The binder covered a largely helical surface on a Dabb family protein from Desulfomicrobiaceae, spanning two helical stretches, a loop and a neighbouring strand. The binder was a nanobody, numbered here sequentially along its chain rather than by an antibody scheme.

Target sequence: MIGHIVMWTLKPEVDGKSAAENAAVMKSMLDALPTAIDVIQDFHVSTRMMATNMEVEVLLFSTFATEEDLDAYQRHPEHQKCVDFIRSVVASRKFVDYHF

Starting nanobody: QVQLQESGGGLVQPGGSLRLSCAASGDFDSINTVGWYRQAPGHQRELVAVKLILLGPSYTESVKGRFTISRDNARKMVYLQMNSLKPEDTAVYYCNARSVDTRSPRVKRYDYWGQGTQVTVSS

Predicted complex (target, then binder):
Amino acid sequence: MIGHIVMWTLKPEVDGKSAAENAAVMKSMLDALPTAIDVIQDFHVSTRMMATNMEVEVLLFSTFATEEDLDAYQRHPEHQKCVDFIRSVVASRKFVDYHF
Amino acid sequence: QVQLQESGGGLVQPGGSLRLSCAASGDFDSINTVGWYRQAPGHQRELVAVKLILLGPSYTESVKGRFTISRDNARKMVYLQMNSLKPEDTAVYYCNARSVDTRSPRVKRYDYWGQGTQVTVSS
Repeated sequence: MIGHIVMWTLKPEVDGKSAAENAAVMKSMLDALPTAIDVIQDFHVSTRMMATNMEVEVLLFSTFATEEDLDAYQRHPEHQKCVDFIRSVVASRKFVDYHF
Repeated sequence: QVQLQESGGGLVQPGGSLRLSCAASGDFDSINTVGWYRQAPGHQRELVAVKLILLGPSYTESVKGRFTISRDNARKMVYLQMNSLKPEDTAVYYCNARSVDTRSPRVKRYDYWGQGTQVTVSS
């Protein structure tokens, strides 16, 4: 099993939309991916951090059966469309991929 | 629950056009993804077009530039505009809607299918 965790911070404003508005769009786009990407086992996107010692505005938690499945997810055309939007609004990205 | 009903199929000559309609009833606002699939006799059902919420559509290669998927949330409709139809487009066309339950991390997928509408392209 593979865990894939991503944490983003967003630009304060892009094309008249705030970080909070863009976080909501980002969550909405990402939440649809499991309808198209069958290799996703667990998938959760949060824009509501309870507590953190880091700057984070959007969090993704996801799991996959194998490293091959994670690679298929990352290469998937619908995922690539999400990445294109994310690049336009993201200030920073951190991630962890782990075995369990 | 979402129920889907297709209409607009029929017999058309090569090079012709058809517009397929898919009327949704029930909780269409919960639907993340709409699509059209087709099945010819003796073949597996294949993807024609898919549209995820907030993302641009995707098409199978053989229909790119000829077919256009659209979604009208106010009318609870999904459409497939089919132009420059070819004999190889002959199939039963199915409307599809998909949602996921995001209340927990474990992905739960829901698929909804229409009954299909026949499209026949013949000289």

At the outset, CDR1 lay against target A32 and T35, CDR2 bridged the helices carrying target M29 and K81, and CDR3 ran from target D31 over the loop to the strand at Q41 to H44. All structures and outcomes here were computed predictions, not laboratory measurements. Each candidate carried one or more swaps in the nanobody and was compared with the reference, the best design up to that point.

## Candidate 1: R106H

R106 in CDR3 formed a salt bridge with target D42. For the R106H variant, predicted binding persisted essentially unchanged. Histidine hydrogen-bonded to D42 instead, suggesting that a full positive charge was dispensable here. The reference kept R106.

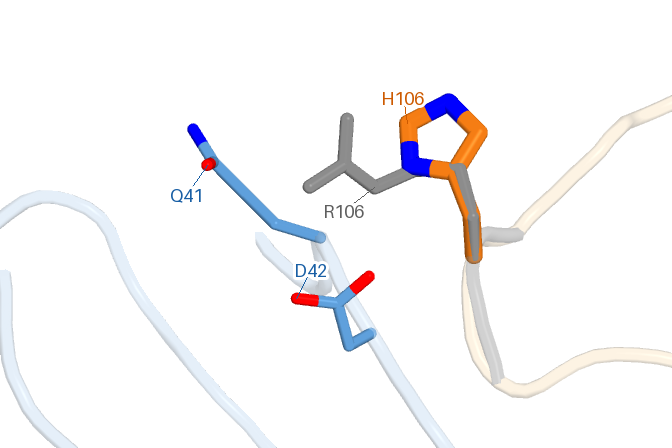
R106H beside target Q41 and D42, with the old side chain gray, the new one orange and target residues blue. Throughout, dashed lines are the polar contacts of just the one model drawn; the discussion ignores those that don't recur across predictions.

## Candidate 2: G56R+V100T

G56 in CDR2 made a backbone hydrogen bond to target K81, and V100 in CDR3 rested on target P34 and T35. In this binder, G56R+V100T boosted predicted binding, and the candidate became the reference.

R56 kept the backbone bond, lay along K81 and formed a salt bridge with target D84. T100 touched only T35, and binder P57 lost its bond to K81. The new charge pair was a plausible reason, though neither swap was tested alone.

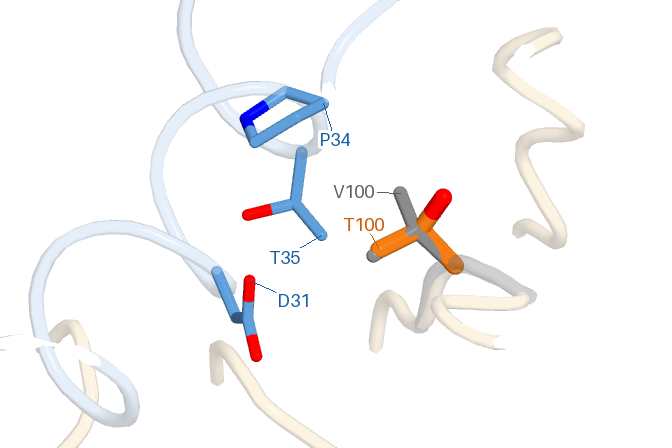
V100T near target D31, P34 and T35.

## Candidate 3: I53Q+S58T+P105I

In CDR2, I53 only grazed target S28, M29 and A32, while S58 hydrogen-bonded to target E78 and K81. P105 in CDR3 paired backbone to backbone with target F43 and leaned on H44 and F61. For modelled binding, I53Q+S58T+P105I was beneficial, and all three swaps were carried forward.

Q53 hydrogen-bonded to the side chain and backbone of S28, and T58 preserved serine's bonds. I105 kept the pairing and lay against D42 and F61. Putting a loosely engaged position to polar use may have helped, but the credit was shared.

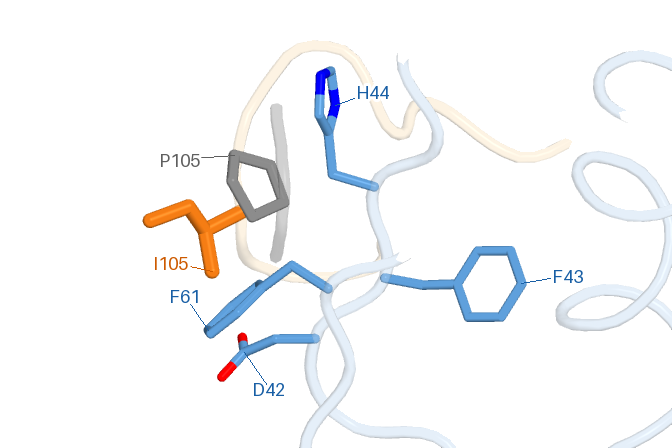
P105I among target D42, F43, H44 and F61.

## Candidate 4: L52V+R109M

L52 in CDR2 nestled among target A32, L33, A36 and E78. R109 in CDR3 hydrogen-bonded to the target backbone at P34, I37 and I40. The modelled interaction of L52V+R109M lost a great deal of strength against the reference, which stayed.

The shorter valine no longer reached L33 or A36, and methionine, lacking arginine's hydrogen-bond donors, merely touched target T35. Binder Q53 also let go of S28. Either swap could have driven the decline.

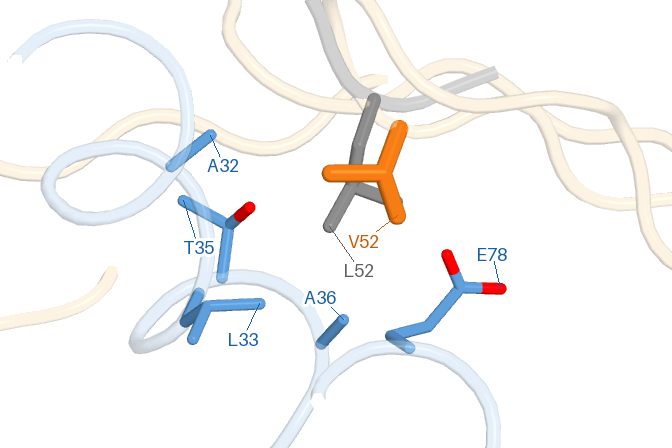
L52V with target A32, L33, T35, A36 and E78.

## Candidate 5: Q53S+R56G+T58S

These CDR2 residues held both helices: Q53 bonded to target S28, R56 to K81, and T58 to E78 and K81. For Q53S+R56G+T58S, predicted binding deteriorated sharply, and the swaps were dropped.

The variant could not be placed reliably on the target. Since G56 and S58 had both worked in the starting design, suspicion fell on the short S53 or on the combination.

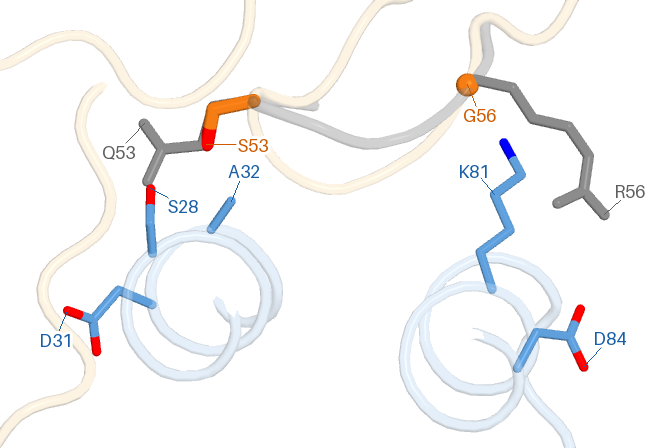
Q53S and R56G, overlaid on the reference pose, near target S28, K81 and D84.

## Candidate 6: N32Q

N32 in CDR1 sat against target A32 and T35. In this binder, N32Q boosted computed binding and became part of the reference.

Glutamine retained those contacts and added a hydrogen bond to the backbone of target D31, although binder T100 slipped off T35. The extra methylene probably brought the amide within reach of D31.

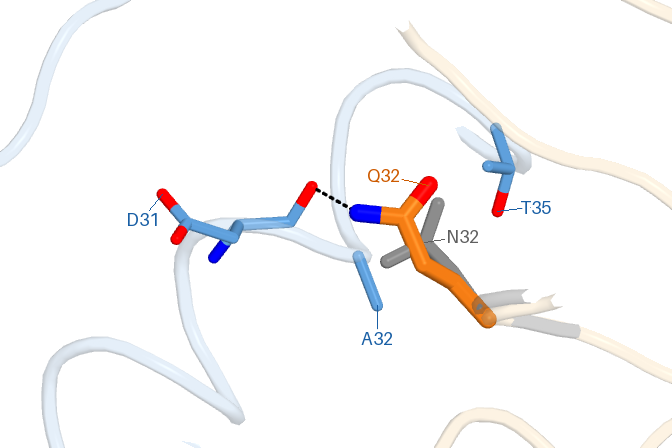
N32Q beside target D31, A32 and T35.

## Candidate 7: T33N+L52E+T100S

Binder T33 hydrogen-bonded to target T35, L52 occupied the patch around target L33 and A36, and T100 touched target P34. For predicted binding, T33N+L52E+T100S was very harmful, so the reference stood.

No trustworthy bound structure emerged. A carboxylate on a mostly nonpolar patch, next to the acidic target E78, was a likely cause, though the other swaps may have contributed.

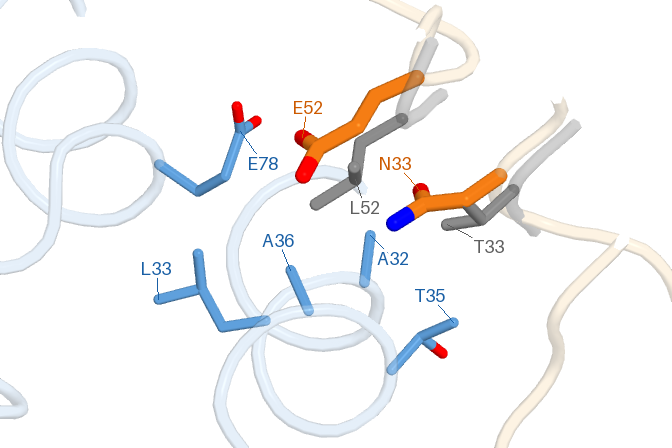
L52E and T33N near target L33, T35, A36 and E78.

## Candidate 8: L52K+R98G

L52 made its nonpolar contacts between the helices, while R98 in CDR3 lay on target T35 and bonded to its backbone. The interaction expected for L52K+R98G fell far below that of the reference, and the pair was discarded.

The binding geometry was too uncertain to read. Lysine might have complemented target E78, but it brought charge to a greasy site, and glycine removed the side chain that held T35.

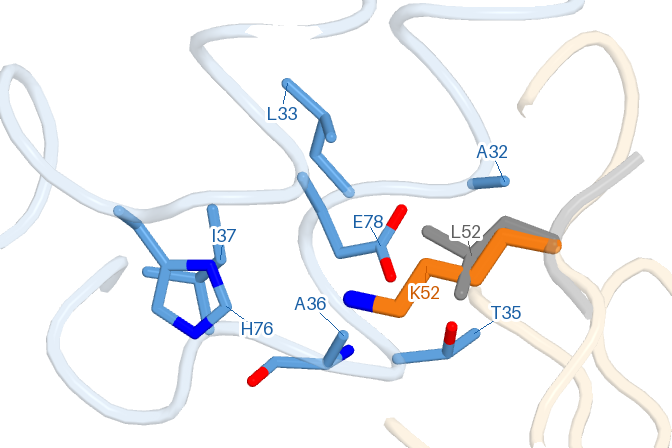
L52K, overlaid on the reference pose, among target A32, L33, A36 and E78.

## Candidate 9: T33Y+R56Q+T58E

Binder T33 bonded to target T35, R56 paired with target D84, and T58 bonded to target E78 and K81. For T33Y+R56Q+T58E, modelled binding deteriorated greatly, leaving the reference in place.

Y33 traded its hydrogen bond for contact with target T35 and A36, and Q56 lost D84. E58 gained a salt bridge with K81 but sat close to the like-charged E78. Binder Q32 and Q53 also lost their bonds to the target backbone. The new salt bridge apparently could not offset these costs.

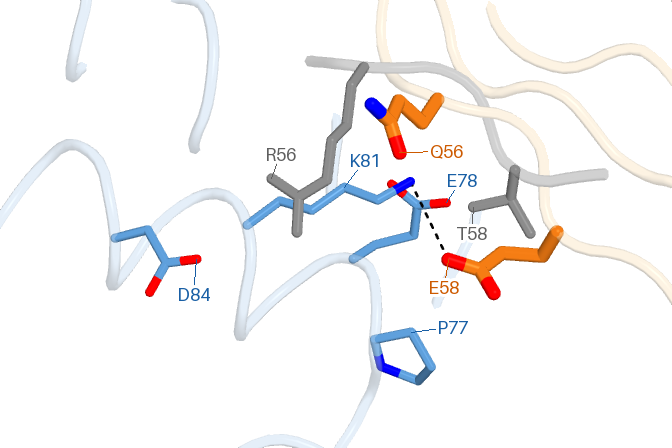
T58E and R56Q with target P77, E78, K81 and D84.

## Candidate 10: L52V+R98Y+R109Y

L52 touched target L33 and A36, while R98 and R109 bonded to the target backbone from P34 to I40. In this binder, L52V+R98Y+R109Y severely reduced predicted binding and was not kept.

The complex had no dependable arrangement. Tyrosine's lone hydroxyl was probably a poor substitute for arginine's spread of donors, though the valine confounded that reading.

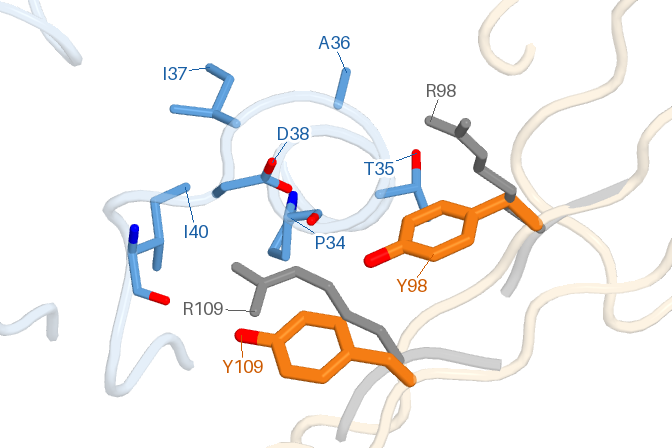
R109Y and R98Y, overlaid on the reference pose, near target P34, T35, I37 and I40.

## Candidate 11: Q53N

Q53 hydrogen-bonded to target S28 and rested on target A32. For computed binding, Q53N was harmful, and glutamine stayed.

Asparagine only brushed the helix and lost the bonds to S28. With the same amide on a shorter side chain, the problem was most likely reach.

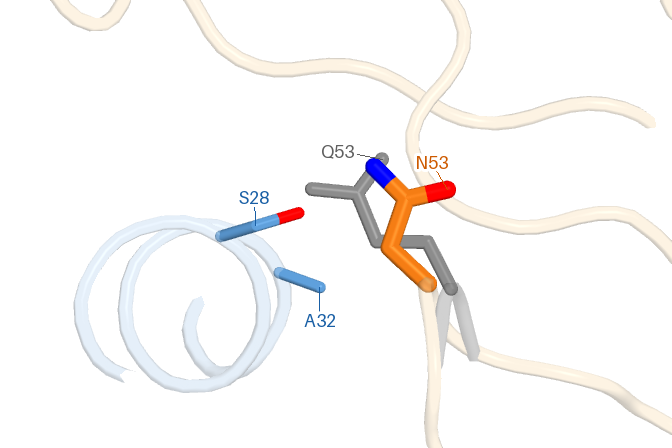
Q53N beside target S28 and A32.

## Candidate 12: I105L+V107S

In CDR3, I105 covered target D42, H44 and F61, and V107 covered target P34, Q41 and D42. Their backbones paired with target F43 and Q41, respectively. The predicted interaction of I105L+V107S lost much strength against the reference, which was retained.

Both pairings survived, but L105 no longer touched D42, and S107 lost all of valine's packing. Backbone bonds seemed insufficient without nonpolar cover, with serine the likelier culprit.

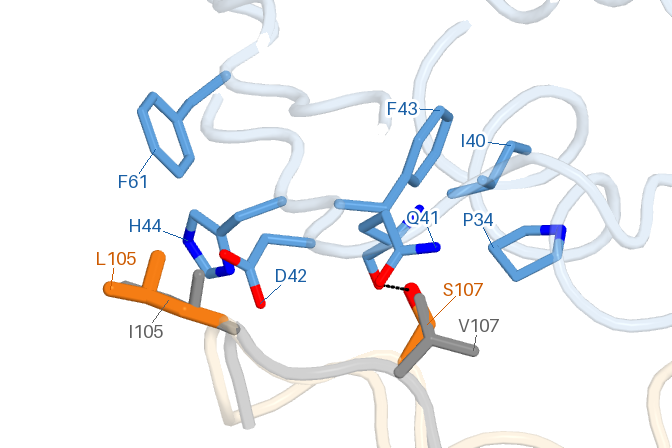
I105L and V107S along target P34, Q41, D42, F43, H44 and F61.

## Candidate 13: T33A+T102S

Binder T33 hydrogen-bonded to target T35, and T102 in CDR3 touched target D31. For T33A+T102S, predicted binding stayed about level, and the reference was unchanged.

A33 scarcely met T35, and S102 made no lasting contact. Both original interactions therefore appeared peripheral.

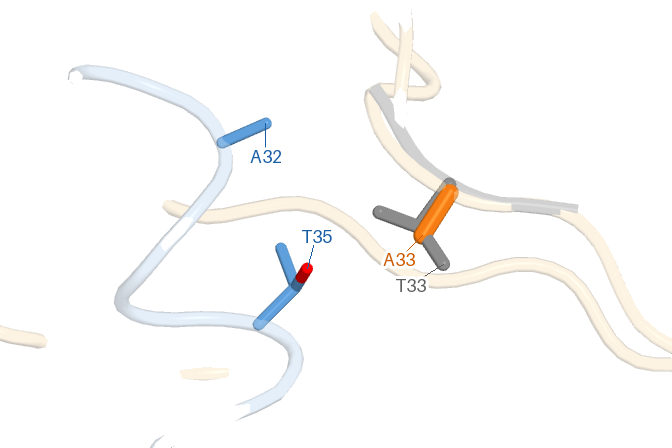
T33A near target A32 and T35.

## Candidate 14: L52N

L52 lay against target A32, L33, A36 and E78. In this binder, L52N drastically reduced modelled binding, so leucine remained.

No credible placement was found. Asparagine is close to leucine in size but polar, so this lone swap pointed to a need for hydrophobic packing. That fitted the glutamate and lysine candidates, while the valine ones hinted that length mattered too.

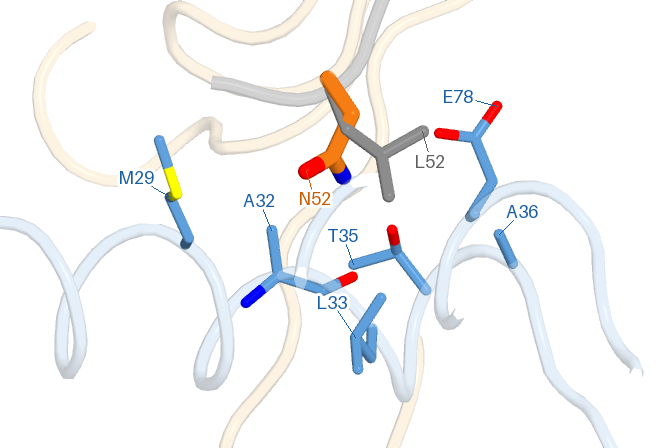
L52N, overlaid on the reference pose, among target A32, L33, A36 and E78.

## Candidate 15: R56G+T100V

R56 engaged target K81 and D84, and T100 touched target P34. For predicted binding, R56G+T100V was harmful, and these reversions were not adopted.

G56 kept only the backbone bond to K81. V100 added contact with target T35, but binder Q32 lost its bond to D31. The result echoed candidate 2, again without separating the two positions.

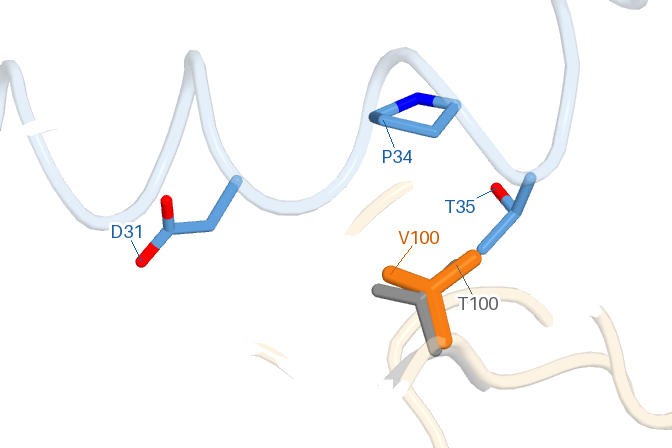
T100V near target D31, P34 and T35.

## Candidate 16: R98T+T102H+R106G

In CDR3, R98 held target T35, T102 touched target D31, and R106 paired with target D42. The computed interaction of R98T+T102H+R106G lost considerable strength against the reference, and the swaps were set aside.

The bound structure was again unresolved. Positions 102 and 106 had tolerated milder changes, which made losing R98 a suspect, though a bulky H102 or a flexible G106 could also have been responsible.

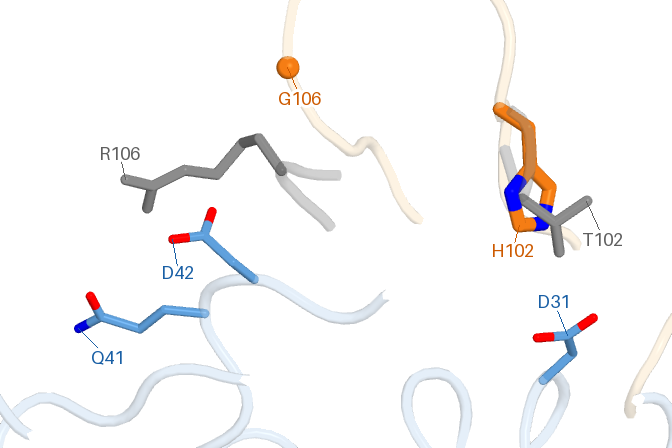
T102H and R106G, overlaid on the reference pose, near target D31, Q41 and D42.

## The final design and the target's preferences

The best design was candidate 6, carrying N32Q+I53Q+G56R+S58T+V100T+P105I. Its modelled interface was confident, and its predicted binding was far better than that of the start.

Final nanobody: QVQLQESGGGLVQPGGSLRLSCAASGDFDSIQTVGWYRQAPGHQRELVAVKLQLLRPTYTESVKGRFTISRDNARKMVYLQMNSLKPEDTAVYYCNARSTDTRSIRVKRYDYWGQGTQVTVSS

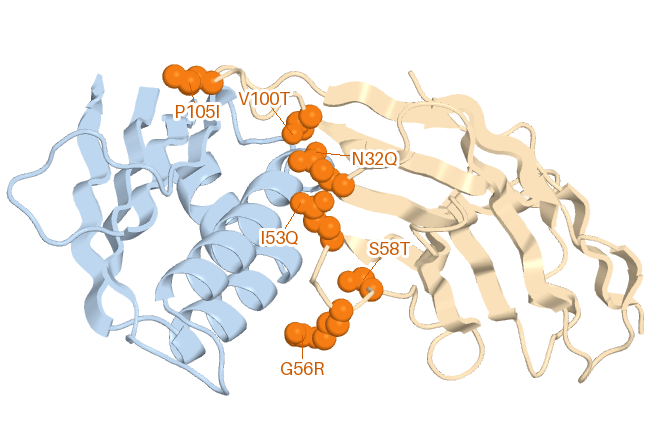
The final complex, with the target pale blue, the nanobody pale orange and side chains differing from the start as orange spheres.

The predictions favored leucine at binder position 52, against target L33 and A36, and glutamines at 32 and 53, long enough to bond with target D31 and S28. These preferences rested on single swaps.

Grouped swaps suggested the rest: R56 facing target D84, a small hydroxyl side chain at 58 by target E78 and K81, R98 and R109 bonding to the target backbone, and branched nonpolar residues at 105 and 107 over the strand. Positions 33, 102 and 106 accepted modest changes. The predictions argued against polar or charged residues at 52 and a shorter amide at 53, and more tentatively against an acid at 58, serine at 107, or giving up R98 or R109.